The starting design was an antibody Fv against an FtsK gamma domain-containing protein from Vibrionaceae.

Target sequence: MNHDDLMMKLEQREQRILNQVVVGLSEREVFGTSAIQRLCRIGYNFARRIVELGVSEGLFCSVNDYQFSLTEQGKALSEKIKNQQKQPL

Starting design: VH: QVQLQQSGAELVKPGASVKLSCTPSGFSLTNHPIQWVKQRPEQGLEWIGRIFPFAGSIKYDPKFQGKATITADTSSNTAYLQLSSLTSEDTAVYYCASLYNSPSNRKVQYYWGQGTTVTVSS VL: DIEMTQSPSSLGVSVGEKVTMSCKSSQNVYHNILGRDALAWYQQKPGQSPKLLIYWASKRYSGVPDRFTGTGSGTDFTLTISSVKAEDLAVYYCQQRYKGPLTFGAGTKLELK

All structures were predictions, and effects on binding were computed from them rather than measured. Numbering is sequential along each chain; H: and L: mark the heavy and light chains, and unprefixed residues are the target's.

CDR-H1 and CDR-H2 lay along the target helix carrying R48 to E57, with H:N31 hydrogen bonding to R48, S62 and the D65 backbone. In CDR-H3, H:N101 bonded to the backbone of V55 and F60, and H:R106 ran along L70 to E72. The light chain reached Q15 and E57 through CDR-L1, and Q73 through CDR-L2.

## Candidate 1

W to M at position L:56 sent computed binding sharply down. The tryptophan had packed against Q73, and the mutant could not be placed on the target reliably. A flexible methionine may be a poor substitute for that broad, rigid ring.

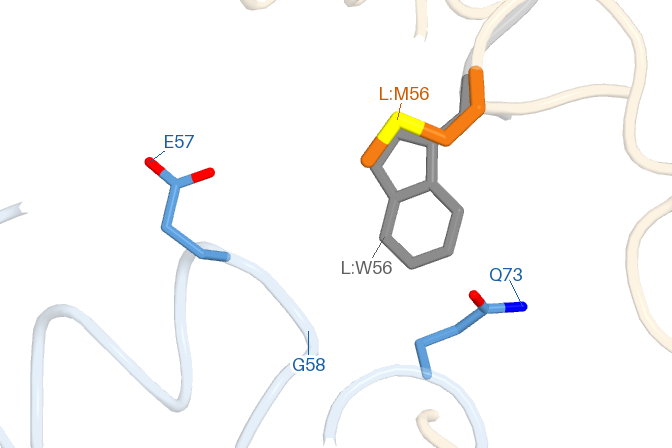
W to M at L:56 near E57, G58 and Q73, overlaid on the earlier pose, with the old side chain gray, the new one orange and the target's residues blue. Throughout, dashed lines are the polar contacts of just the one model drawn; the text goes by what most predictions agree on, which may be fewer bonds.

## Candidate 2

With F to R at position H:52, I to T at L:33 and L to I at L:34, computed binding fell steeply. The original residues had rested on R49, E52 and L53, on Q15, and on E57, respectively. No dependable pose emerged. Lost hydrophobic packing is a plausible cause, though no single mutation can be blamed.

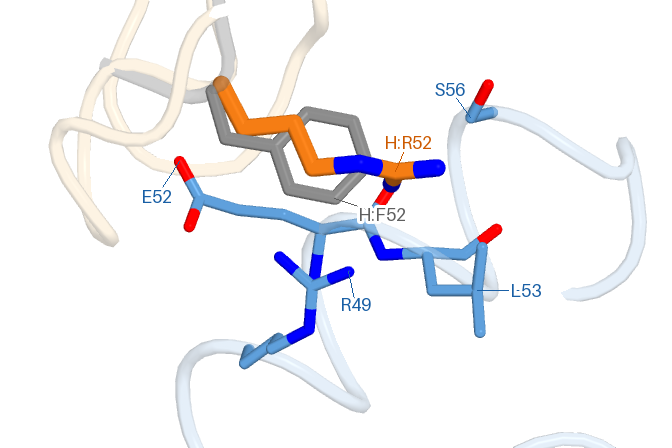
F to R at H:52 beside R49, E52 and L53, overlaid on the earlier pose.

## Candidate 3

R to G at position H:106 brought a large drop in computed binding. Arginine had bonded to the L70 backbone, packed on T71 and paired backbones with E72, although its charge sat near K75. The mutant's placement was uncertain, perhaps because glycine both removed the side chain and loosened CDR-H3.

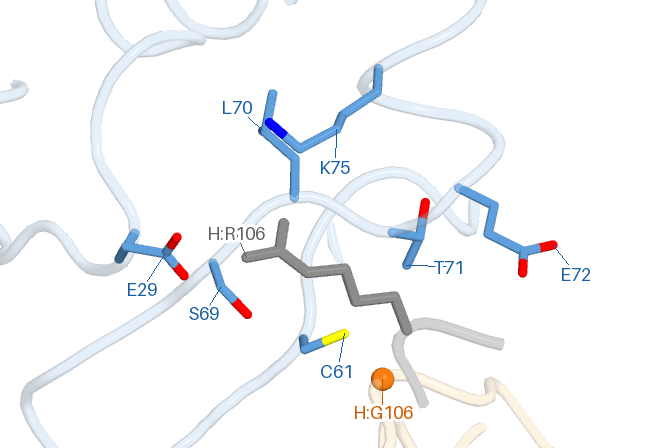
R to G at H:106 along L70, T71 and E72, overlaid on the earlier pose.

## Candidate 4

A to R at position L:38 raised computed binding, and this candidate became the current lead. The CDR-L1 alanine had made no consistent contact, whereas arginine reached E57 and formed a salt bridge, the likely source of the gain. H:N31 also shifted from R48 and V51 toward N64 and F68.

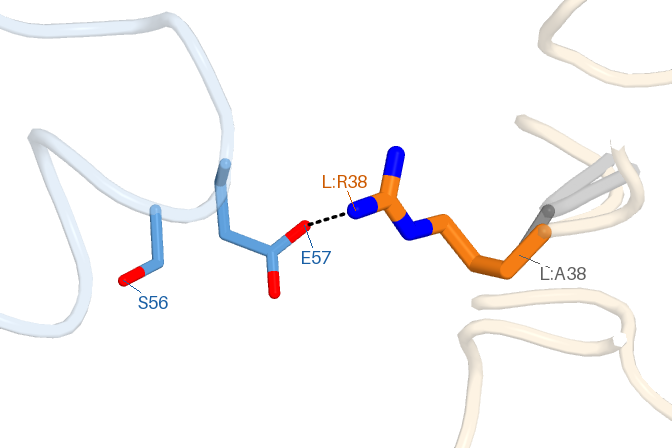
A to R at L:38 beside S56 and E57.

## Candidate 5

Computed binding went down with N to P at position H:31. Asparagine had hydrogen bonded to S62 and the backbone of N64 and D65. Proline, which cannot donate hydrogen bonds, only packed on V51, E52, S62 and F68. A salt bridge from H:R50 to E52 also disappeared, so the cost may have come partly from rearranged neighbors.

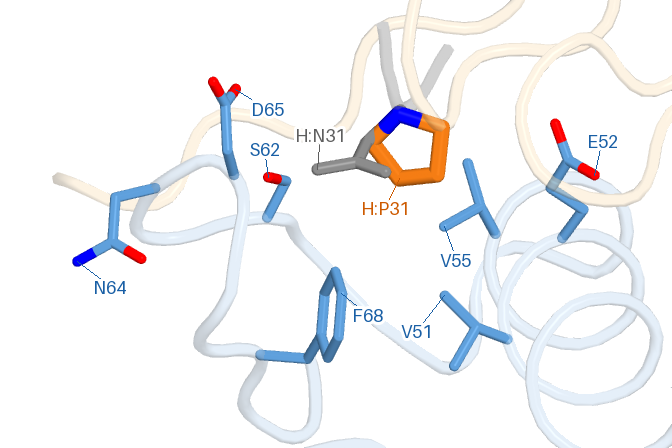
N to P at H:31 among V51, S62, N64, D65 and F68.

## Candidate 6

This candidate combined T to K at position H:30, H to N at H:32 and N to F at H:101, and computed binding dropped heavily. H:K30 only grazed D65, and position H:32 stayed marginal. H:F101 still packed on C61 and T71 but could not bond to the V55 and F60 backbone. Other CDR-H3 contacts with V63, E72 and G58 were lost too, suggesting a displaced loop, though the mutations were not separated.

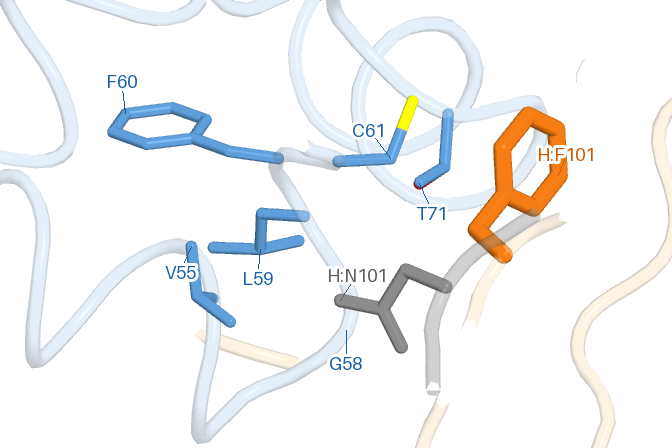
N to F at H:101 near V55, F60, C61 and T71.

## Candidate 7

Y to P at position L:55 left computed binding about level, and was not kept. This framework tyrosine had only brushed Q73 and proline made no lasting contact, so there was probably little to lose.

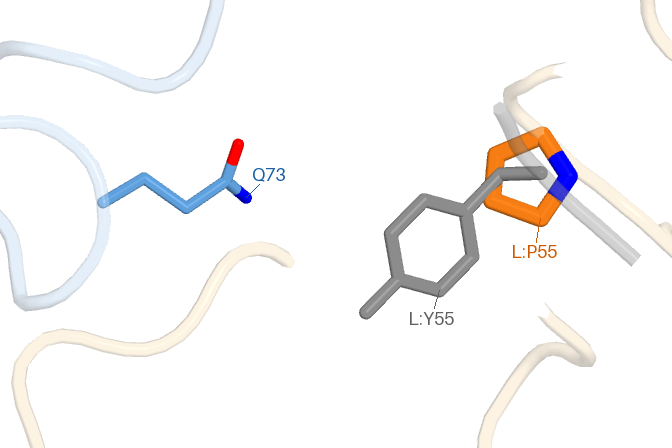
Y to P at L:55 near Q73.

## Candidate 8

N to P at position H:31, N to E at L:32 and I to R at L:33 together took computed binding far down. Proline again gave up the hydrogen bonds at H:31, and L:32 stayed off the target. L:R33 traded packing on Q15 for packing on R16 and a backbone bond to N19. Repulsion between L:R33 and R16, and between H:R50 and R49, may have deepened the loss.

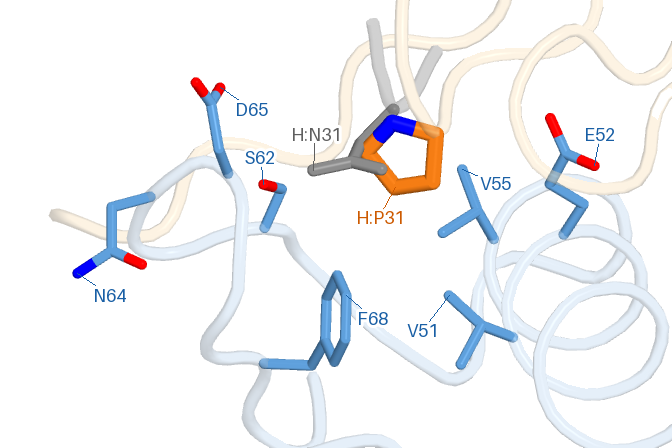
N to P at H:31 near S62, N64, D65 and F68.

## Candidate 9

Computed binding plunged after P to G at position H:33, N to D at H:101 and P to A at H:103. The prolines had lain lightly on V55 and S56, and against V63, respectively. No trustworthy pose was found. Removing prolines may have slackened the loops, and aspartate lacks the amide that lets asparagine donate to backbone carbonyls.

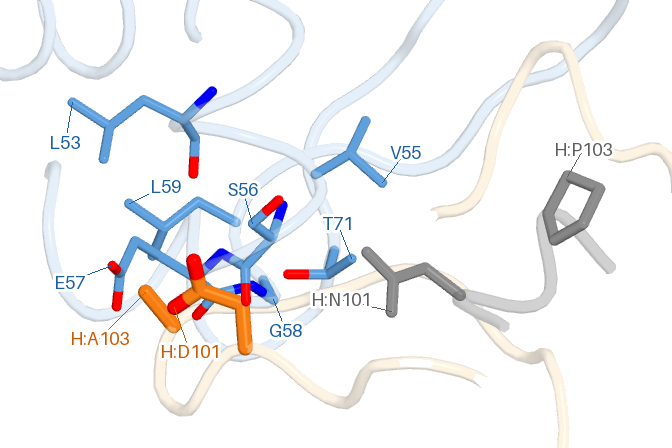
N to D at H:101 and P to A at H:103 near V55, G58 and T71, overlaid on the earlier pose.

## Candidate 10

R to M at position H:106, I to F at L:33 and L to G at L:34 lowered computed binding greatly. The complex could not be modelled with confidence. Methionine cannot make arginine's side-chain bonds to S69 and L70, phenylalanine changed the shape facing Q15, and glycine had no side chain to rest on E57. Any of these could have contributed.

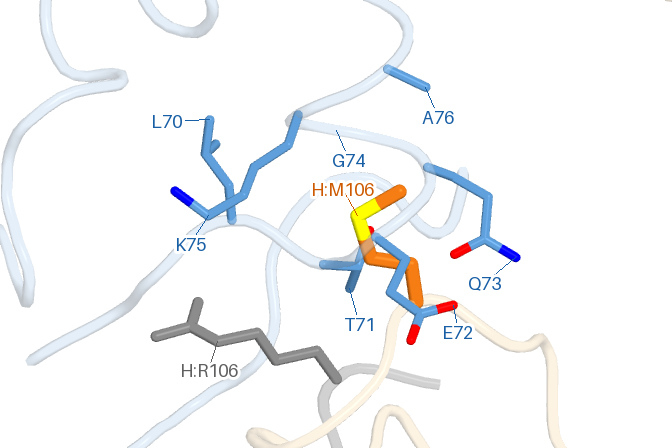
R to M at H:106 along L70, T71 and E72, overlaid on the earlier pose.

## Candidate 11

With T to K at position H:30, G to D at H:56 and H to R at L:31, computed binding went up, and all three passed into the current lead. H:K30 packed on D65 as threonine had. H:D56 formed a salt bridge with R48 where glycine had made no steady contact. L:R31 lost histidine's hydrogen bond to Q15, but kept the packing and added a salt bridge to E57. Charge pairing probably helped, though the credit cannot be divided.

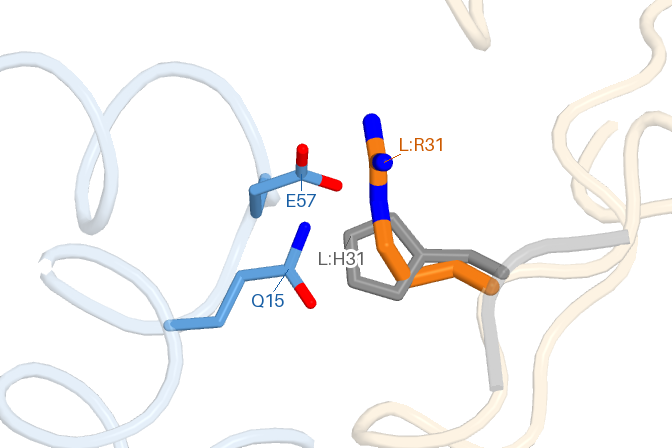
H to R at L:31 beside Q15 and E57.

## Candidate 12

L to K at position H:99, R to N at H:106 and I to R at L:33 reduced computed binding. H:K99 stayed on S56 and added a bond to its backbone. H:N106 held T71 and E72 but released L70. L:R33 abandoned isoleucine's packing on Q15, R16 and N19, while H:P103 left S62 and V63. These losses apparently outweighed the new bond.

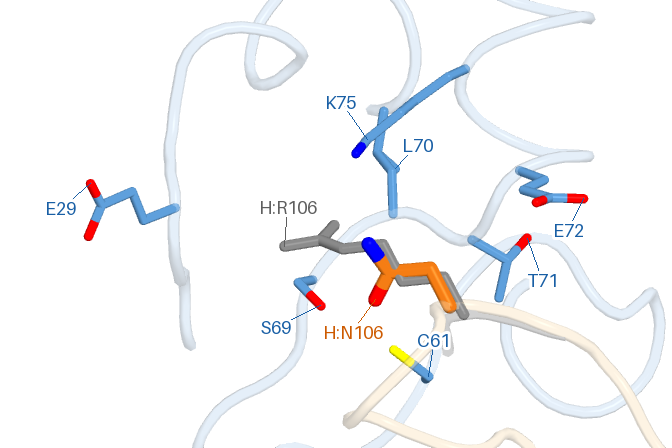
R to N at H:106 along L70, T71 and E72.

## Candidate 13

A steep fall in computed binding followed N to F at position H:101, R to S at H:106 and R to S at L:31. Phenylalanine again replaced bonds to the V55 and F60 backbone with packing alone. H:S106 touched only E72, and L:S31 lost the E57 salt bridge and most of its hold on Q15. Weakening both chains' polar contacts at once may explain the size of the fall.

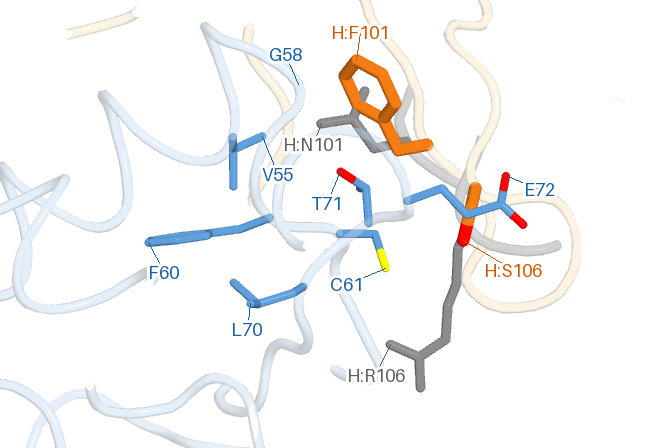
N to F at H:101 and R to S at H:106 near V55, F60, T71 and E72.

## Candidate 14

Computed binding hardly moved with N to E at position L:32, and the current lead stayed. Neither residue engaged the target steadily, which suggests this mutation contributed little to the drop in candidate 8.

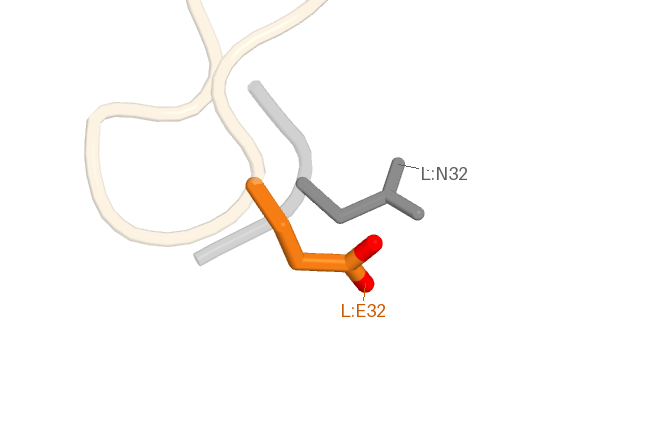
N to E at L:32, with no target residue close enough to draw.

## Candidate 15

N to R at position H:31, R to V at L:31 and R to K at L:38 moved computed binding down. H:R31 kept most of asparagine's contacts, exchanging the D65 backbone bond for a salt bridge. L:V31 still packed on Q15 but could not pair with E57. L:K38 kept its salt bridge, yet both it and L:L34 stopped packing on E57. The looser hold on that glutamate is a likely explanation.

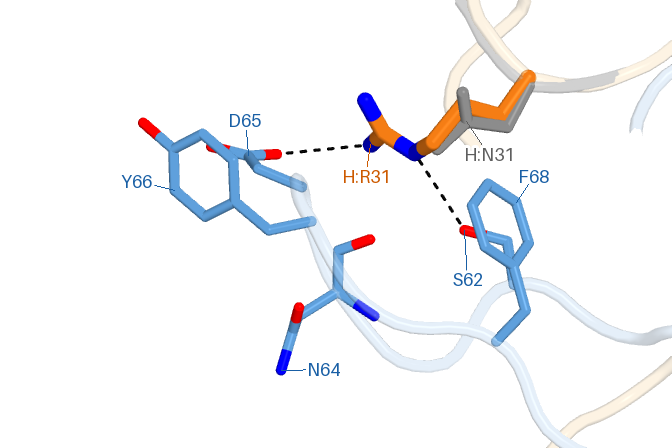
N to R at H:31 near S62, N64, D65 and F68.

## Candidate 16

N to P at position H:31, P to S at H:103 and R to S at H:106 left computed binding essentially unchanged, and were not kept. H:P31 retained packing without hydrogen bonds, H:S103 moved from S62 and V63 to C61, and H:S106 touched only E72. New links from H:S28 to D65 and L:R31 to E11 may have compensated, but the contacts do not fully explain the result. Neither H:N31 nor H:R106 was indispensable in this setting.

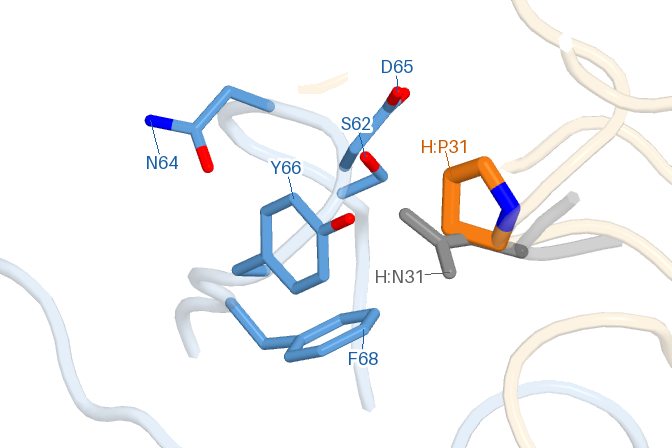
N to P at H:31 beside S62, N64, D65 and F68.

## Final design

Candidate 11 was the best overall, with a confidently modelled interface and computed binding far above the start. It carried A to R at L:38, T to K at H:30, G to D at H:56 and H to R at L:31.

Final sequence: VH: QVQLQQSGAELVKPGASVKLSCTPSGFSLKNHPIQWVKQRPEQGLEWIGRIFPFADSIKYDPKFQGKATITADTSSNTAYLQLSSLTSEDTAVYYCASLYNSPSNRKVQYYWGQGTTVTVSS VL: DIEMTQSPSSLGVSVGEKVTMSCKSSQNVYRNILGRDRLAWYQQKPGQSPKLLIYWASKRYSGVPDRFTGTGSGTDFTLTISSVKAEDLAVYYCQQRYKGPLTFGAGTKLELK

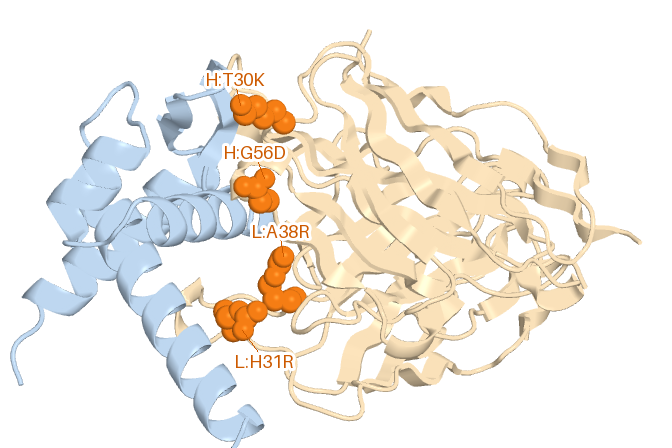
The final complex, with the target pale blue, the binder pale orange and side chains that differ from the start as orange spheres.

## What the target wants

The predictions favored complementary charges along the R48 to E57 helix: arginines at L:38 and L:31 facing E57, aspartate at H:56 facing R48, and H:R50 facing E52. Of these, only the gain at L:38 was isolated.

They also favored a large aromatic at L:56 against Q73. The best model had aromatic packing from H:F52 and H:F54 around V51, and aliphatic packing from L:I33 and L:L34 on Q15 and E57. Asparagine suited H:101, beside the V55 and F60 backbone; every candidate replacing it fell sharply, though always alongside other mutations. Asparagine at H:31 and arginine at H:106 were the safer choices, while L:32 and L:55 tolerated the substitutions tried.

The predictions argued against glycine at H:106, methionine at L:56 and proline alone at H:31, and, less directly, against positive charge at L:33 near R16 or weakening the contacts around E57.